The starting design is a 79-residue minibinder that lays its first helix across a largely hydrophobic surface of the target, a metallopeptidase family protein from Chloroflexota. All structures and changes in binding described here come from computation, not experiment.

Target sequence: MRRRRLRITPELVERVWSEILAALPPDLRRAVDNLAVLLEEEPDPEHRQALGLPPGEHLYGMFEGPAWAERERAPIAWPSRIRIFRRPLEADFGDDPFRLRAELRRTLLHELGHYFGLSEEAMSRLGLE

Starting binder: MFEGISGLNKKQKEKLAKLVGYMLNIMYKFNVEVDIDDFLEENKEYKKTDPEAYKLIKKYFLKSKKEIKKLKKEQEKKQ

In silico complex, binder last:
């Protein structure tokens, strides 16, 4: 018997991200022009240390670089980044395709919240834990 | 509530509040639970530190709450 675990592909990440962006009015979509979404296998030690995470704790994504407000105050030459970590998401949700897609979306929204300047506490209170 | 918001002018604060309001609508559309009332109540002391930002955030979060209520009624009709 074969059991196929769903994998997160660049195409899936791009599709989910595009669904999120399509819900923004066109004039507001420019706010995220400088925000790149990257798919990586798993966080490295540098990422974990930057976030202060205990060893072994799963990290599904992170936001890196200037927030939107920082870009509004001054020109910045490099993009901000959302990093999505494939293996942690697949390890926790790979047996349920609907849940894996939902958690990918939740992770992208969480990191988008950081780009807009929401704190971890603020996002938790809004339901993005 | 929002990191970096104090350095923005009123127009920029309003644009940020709009962006997050649309993000809340997206969260609901994709079945992420949204607790706008809890957020506003827990952060009402922010009125003291940045009343302009608080007013703008409340305006667009309540607007999002209305849109979510409308979407919820539409979903119930489809059943």
């Amino acid at each position: 018997m074969r059991r196929r675990r769903l994998r997160i592909t660049p195409e899936l990440v791009e599709r989910v991200w595009s669904e999120i962006l399509a819900a923004l009015p066109p004039d507001l979509r420019r706010a995220v022009d400088n925000l790149a979404v990257l798919l990586e296998e798993e966080p490295d030690p540098e990422h974990r240390q930057a976030l202060g995470l205990p060893p072994g704790e799963h990290l599904y994504g992170m936001f890196e670089g200037p927030a939107w407000a920082e870009r509004e105050r001054a020109p910045i030459a490099w993009p901000s980044r959302i990093r999505i970590f494939r293996r942690p998401l697949e390890a926790d949700f790979g047996d349920d395709p609907f849940r894996l897609r939902a958690e990918l979306r939740r992770t992208l929204l969480h990191e988008l919240g950081h780009y807009f300047g929401l704190s971890e506490e603020a996002m938790s209170r809004l339901g993005l834990e | 509530m929002f990191e970096g918001i104090s350095g923005l002018n009123k127009k920029q604060k309003e644009k940020l509040a709009k962006l997050v309001g649309y993000m809340l609508n997206i969260m609901y559309k994709f079945n992420v639970e949204v607790d706008i009332d809890d957020f506003l109540e827990e952060n009402k002391e922010y009125k003291k530190t940045d009343p302009e930002a608080y007013k703008l955030i409340k305006k667009y979060f309540l607007k999002s709450k209305k849109e979510i209520k409308k979407l919820k009624k539409e979903q119930e009709k489809k059943q």

Along that helix, the binder's Leu16 and Leu19 rest on the target's Trp68 and Phe116, while binder Met23, Ile26 and Phe30 extend the nonpolar stripe. The binder's opening loop forms a backbone hydrogen bond with target Gly117, and its second helix covers target Ala122, Arg125 and Leu126.

## Round 1: Leu19 and Glu33

What happens on changing the binder's leucine 19 to phenylalanine and glutamate 33 to valine?

Result: The pair scores below the start. In the first helix, Phe19 reaches target Leu24 and Leu112 but gives up Ala31 and Trp68. Binder Met23 loses target Leu112 and Phe116, which suggests crowding by the ring. Loop position 33 loses only a faint contact, though its share cannot be separated.

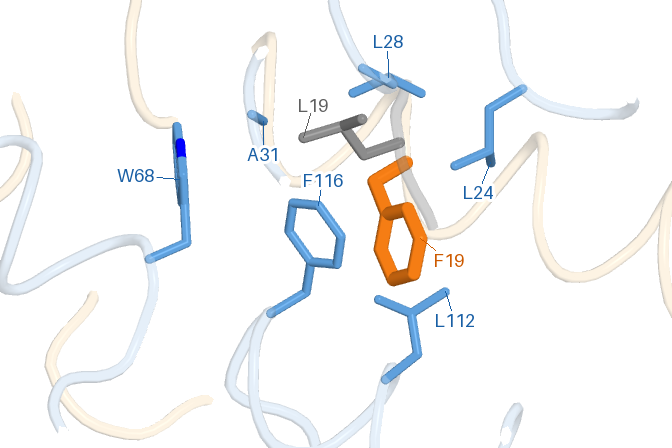
Leucine 19 to phenylalanine near target Trp68 and Phe116, with the old side chain gray, the new one orange and target residues blue. These views use one predicted model apiece and draw its polar contacts as dashes; the text follows the consensus of the predictions, so the two can differ.

## Round 2: Tyr22

How does tyrosine 22 to glutamine, in the first helix, fare?

Result: It scores far above the start and becomes the best design so far. Tyrosine lay against target Leu24, Pro25 and Leu28, whereas glutamine keeps only Pro25. Binder Lys18 gains a salt bridge to target Asp27, and binder Ile26 reaches target Leu24. The slimmer, flexible side chain may let its neighbors settle closer.

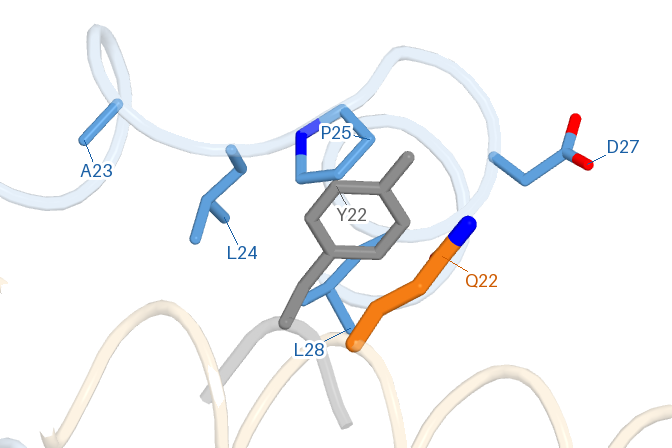
Tyrosine 22 to glutamine beside target Leu24, Pro25 and Leu28.

## Round 3: Val32

With Gln22 in place, what does valine 32 to lysine do?

Result: The variant scores far below the best design so far. Valine, in the loop after the first helix, sits against target Leu128, while lysine finds no lasting partner. A charged side chain probably suits this nonpolar spot poorly.

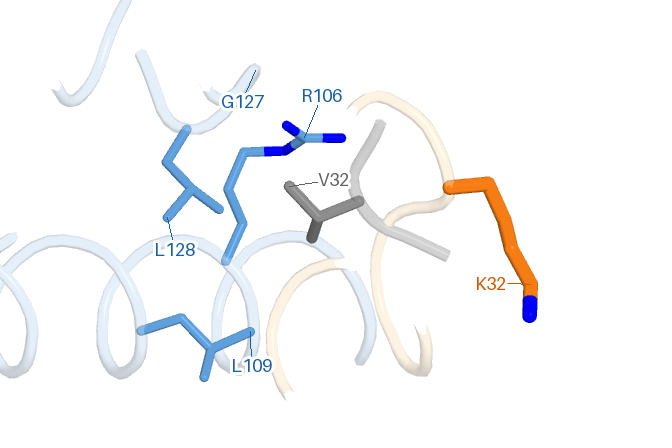
Valine 32 to lysine near target Leu109 and Leu128.

## Round 4: Ile26 and Glu33

What about isoleucine 26 to leucine with glutamate 33 to histidine?

Result: Together they score below the best design so far. In the first helix, Leu26 keeps target Ala23 and Leu24 but trades Pro25 for Leu109. His33, like the glutamate, only grazes the target. Altered branching at 26 may matter, but neither substitution is tested alone.

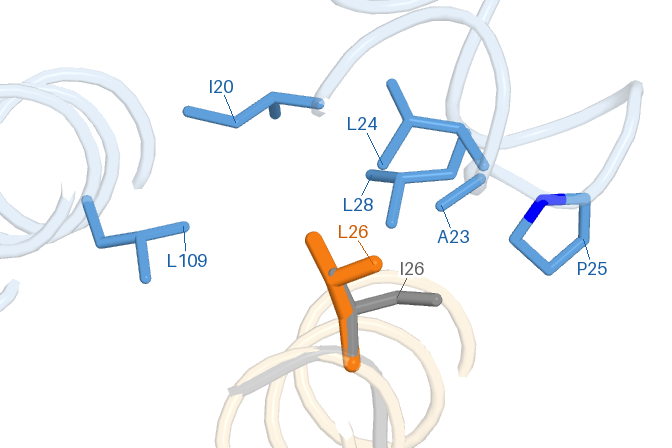
Isoleucine 26 to leucine among target Ala23, Leu24, Pro25 and Leu109.

## Round 5: Glu42

In the second helix, what follows from glutamate 42 to leucine?

Result: It scores about level with the best design so far and is not kept. The salt bridge to target Arg125 gives way to packing against Glu121, Ala122 and Arg125, plausibly an even exchange.

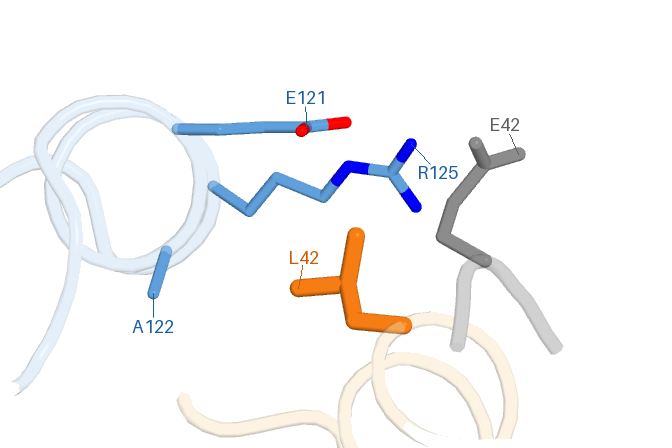
Glutamate 42 to leucine facing target Glu121, Ala122 and Arg125.

## Round 6: Phe61

How does the design respond to phenylalanine 61 to alanine?

Result: This variant roughly ties with the best design so far, so Phe61 stays. The ring, in the third helix, only brushes target Leu126, and alanine makes no stable contact, so there seems little to lose at the interface.

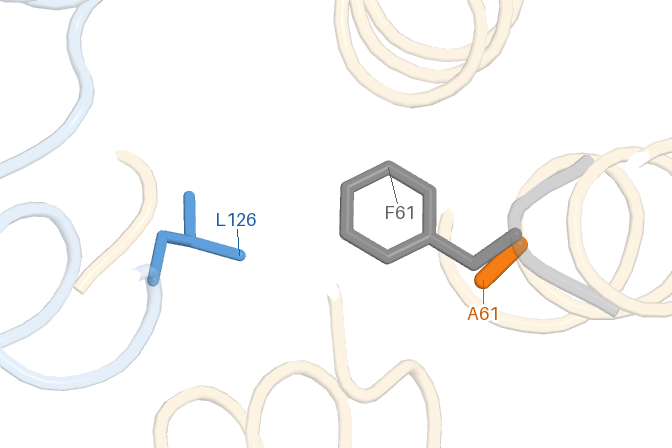
Phenylalanine 61 to alanine, shown with target Leu126.

## Round 7: Ile26

Where does isoleucine 26 to valine land?

Result: It scores about the same as the best design so far, which keeps isoleucine. Valine loses target Pro25 but holds Ala23 and Leu24. It branches next to the backbone as isoleucine does, which may preserve the fit.

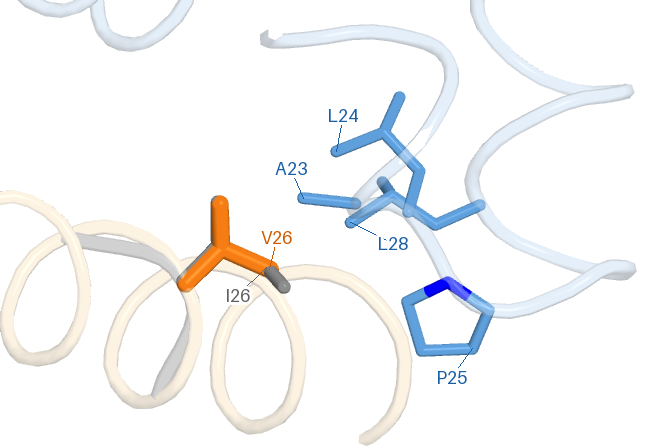
Isoleucine 26 to valine beside target Ala23, Leu24 and Pro25.

## Round 8: Asp38

What does a charge reversal, aspartate 38 to lysine, do in the second helix?

Result: The variant scores on a par with the best design so far and is set aside. Aspartate forms a salt bridge with target Arg125, whereas lysine simply lies against it. New hydrogen bonds to that arginine from binder Glu42 and Asn43 may compensate.

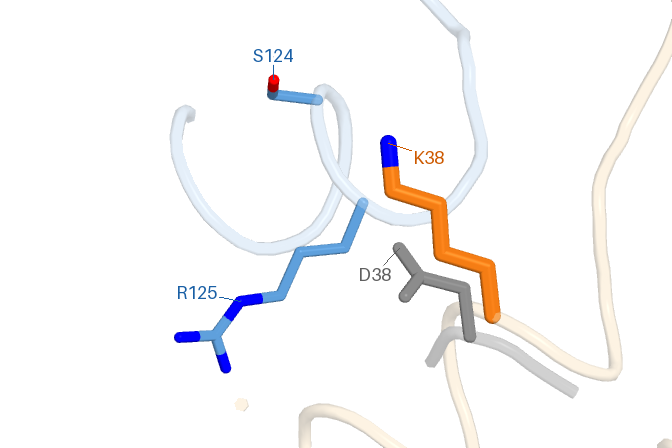
Aspartate 38 to lysine near target Ser124 and Arg125.

## Round 9: Gly7 and Glu33

How do two loop substitutions, glycine 7 to glutamine and glutamate 33 to threonine, fare?

Result: They score about level with the best design so far, and neither is kept. Gln7 packs and hydrogen bonds with target Arg73, which glycine hardly reached, while position 33 stays marginal. The added contacts bring no evident advantage.

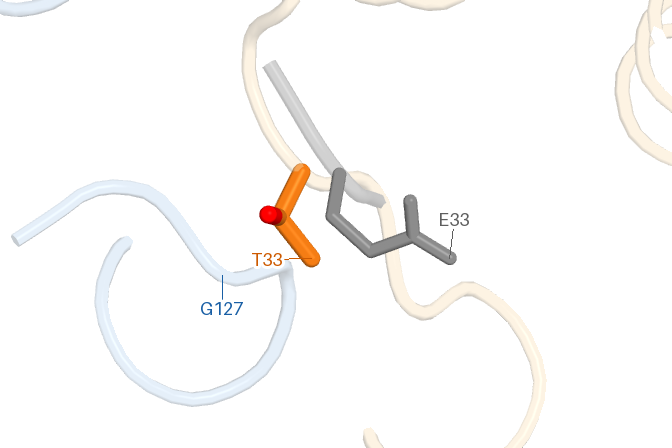
Glutamate 33 to threonine near target Gly127.

## Round 10: Ile26 and Val32

What comes of isoleucine 26 to tyrosine with valine 32 to threonine?

Result: This pair scores far below the best design so far. The variant cannot be placed reliably on the target, so its contacts are unknown. Tyrosine may be too bulky where isoleucine met target Ala23, Leu24 and Pro25, and threonine too polar beside target Leu128. Either or both could be responsible.

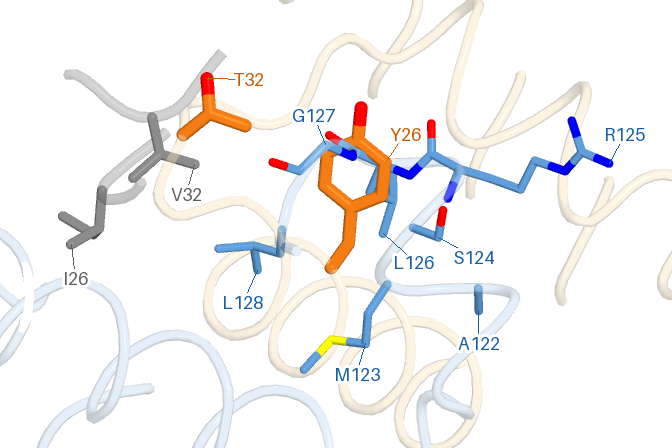
Isoleucine 26 to tyrosine and valine 32 to threonine, laid onto the earlier design's pose, with target Ala122 through Leu128.

## Round 11: Phe2 and Glu42

What if phenylalanine 2 to isoleucine accompanies glutamate 42 to leucine?

Result: The combination scores above the best design so far, and both substitutions carry forward. In the opening loop, Ile2 gives up the ring's contact with target Leu118, while binder Met1 and Glu3 engage target Ser119. Leu42 again replaces a salt bridge with packing on target Glu121, Ala122 and Arg125. Since Leu42 alone made little difference, the gain presumably comes from Ile2 or from the pairing.

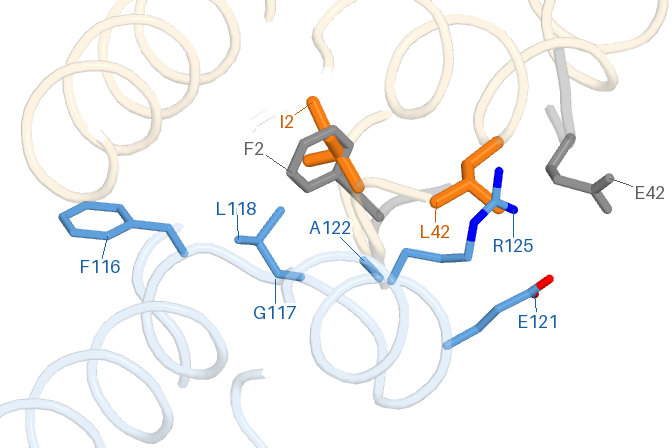
Glutamate 42 to leucine and phenylalanine 2 to isoleucine, with target Leu118, Ala122 and Arg125.

## Round 12: Ile26

On this new background, how does isoleucine 26 to valine fare?

Result: It scores about even with the best design so far, and Ile26 remains. Valine again keeps target Ala23 and Leu24 without Pro25, suggesting that this last contact is dispensable.

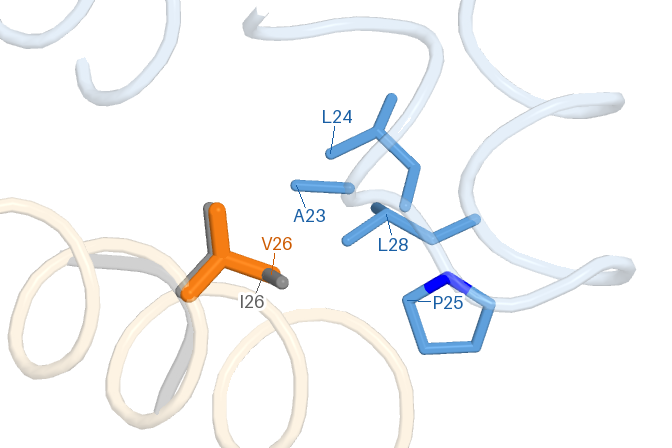
Isoleucine 26 to valine against target Ala23, Leu24 and Pro25.

## Round 13: Leu24

What does leucine 24 to phenylalanine do in the binder's first helix?

Result: The variant roughly matches the best design so far and is not adopted. The side chain switches from target Leu126 to Leu118, which binder Phe39 stops touching. Packing seems to be redistributed without net benefit.

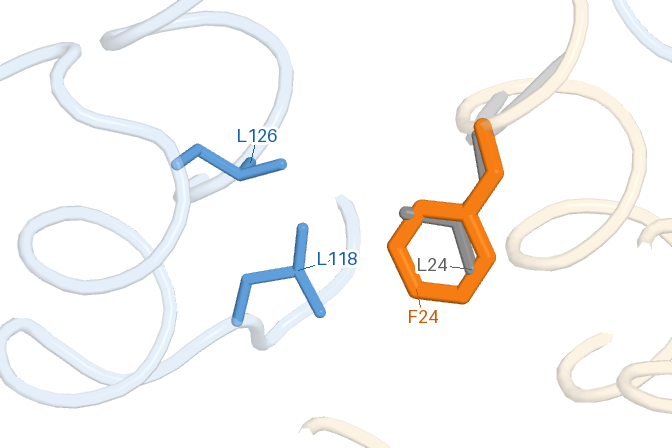
Binder leucine 24 to phenylalanine near target Leu118 and Leu126.

## Round 14: Phe39

What is the effect of phenylalanine 39 to leucine, in the second helix?

Result: It scores above the best design so far and takes its place. Leucine keeps target Ala122 and Leu126 and releases Leu118. A smaller nonpolar side chain may fit more comfortably, but the contacts alone do not explain the gain.

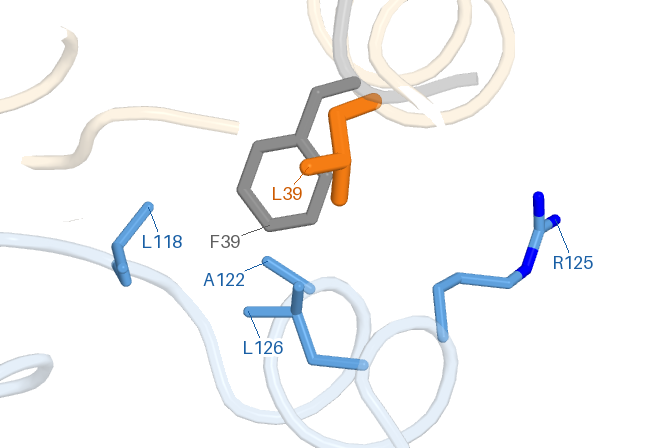
Phenylalanine 39 to leucine among target Leu118, Ala122 and Leu126.

## Round 15: Ile26 and Phe30

How does isoleucine 26 to valine combine with phenylalanine 30 to isoleucine?

Result: The two score far below the best design so far. Late in the first helix, Phe30 spans target Ile20, Ala23 and Arg105; isoleucine keeps only Arg105 and adds Leu109. Val26 holds just target Leu24, and binder Val32 loses target Leu126 and Leu128. Valine alone was tolerated twice, so losing the broad ring is the likelier cause, perhaps compounded by its shorter neighbor.

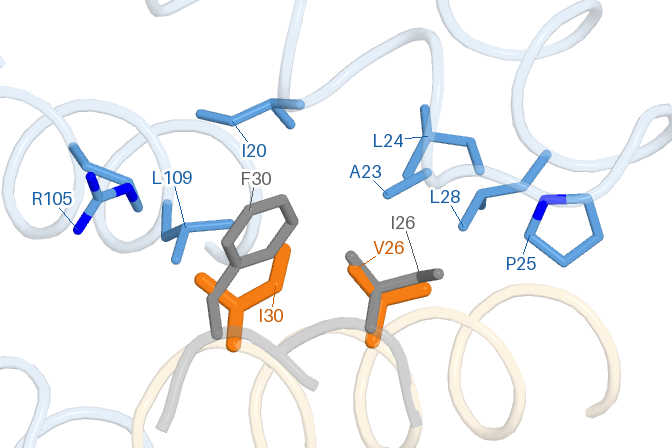
Phenylalanine 30 to isoleucine and isoleucine 26 to valine, with target Ile20, Ala23, Leu24 and Arg105.

## Round 16: Gln12 and Lys15

Early in the first helix, what do glutamine 12 to histidine and lysine 15 to phenylalanine do?

Result: They score below the best design so far. Position 12 exchanges a hydrogen bond to the backbone of target Glu72 for contact with Trp68. Phe15 keeps lysine's contact with target Trp68 and adds Leu28 and Ala31, while binder Leu19 loses Trp68. The new rings may displace Leu19, though neither can be singled out.

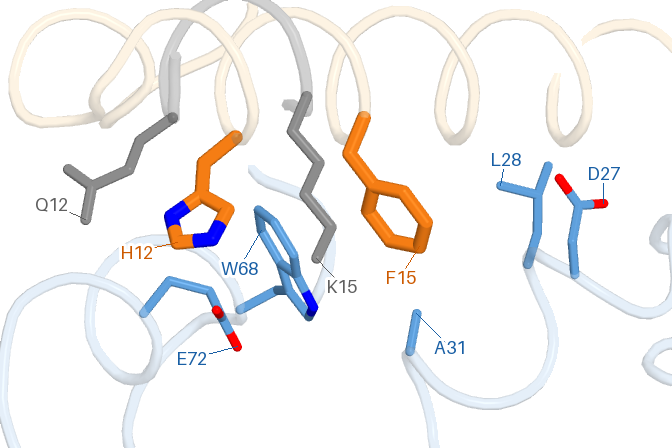
Lysine 15 to phenylalanine and glutamine 12 to histidine near target Leu28, Trp68 and Glu72.

## What this target wants

The best design overall comes from round 14. It carries Ile2, Gln22, Leu39 and Leu42 and scores far above the start, with a confidently predicted interface.

Final binder: MIEGISGLNKKQKEKLAKLVGQMLNIMYKFNVEVDIDDLLELNKEYKKTDPEAYKLIKKYFLKSKKEIKKLKKEQEKKQ

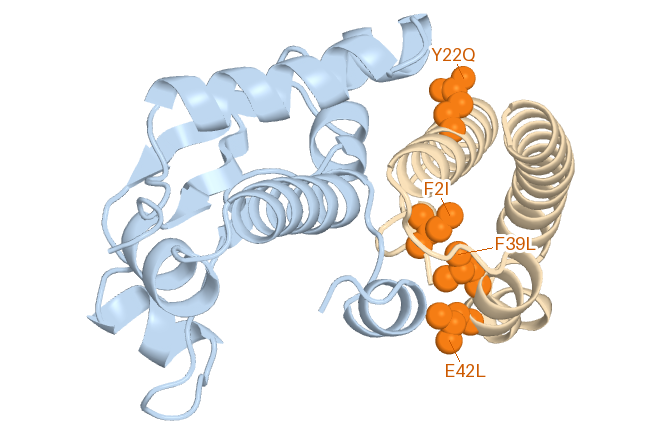
The final complex, with the target pale blue, the binder pale orange and side chains that differ from the start as orange spheres.

The predictions favor a nonpolar stripe on the binder's first helix: Leu16, Leu19 and Met23 over the target's Trp68 and Phe116 patch, isoleucine or valine at 26 against target Ala23 and Leu24, and phenylalanine at 30. Alongside it, glutamine is preferred to tyrosine at 22, and binder Gln12 and Lys18 supply polar links to target Glu72 and Asp27. Around target Ala122, Leu126 and Leu128, the binder does best with valine at 32 and leucine at 39. Leucine at 42 is favored together with isoleucine at 2.

The predictions argue against lysine at 32. Less certainly, because these substitutions came in pairs, they also disfavor rings at 12, 15, 19 or 26, leucine at 26, and removing the ring at 30.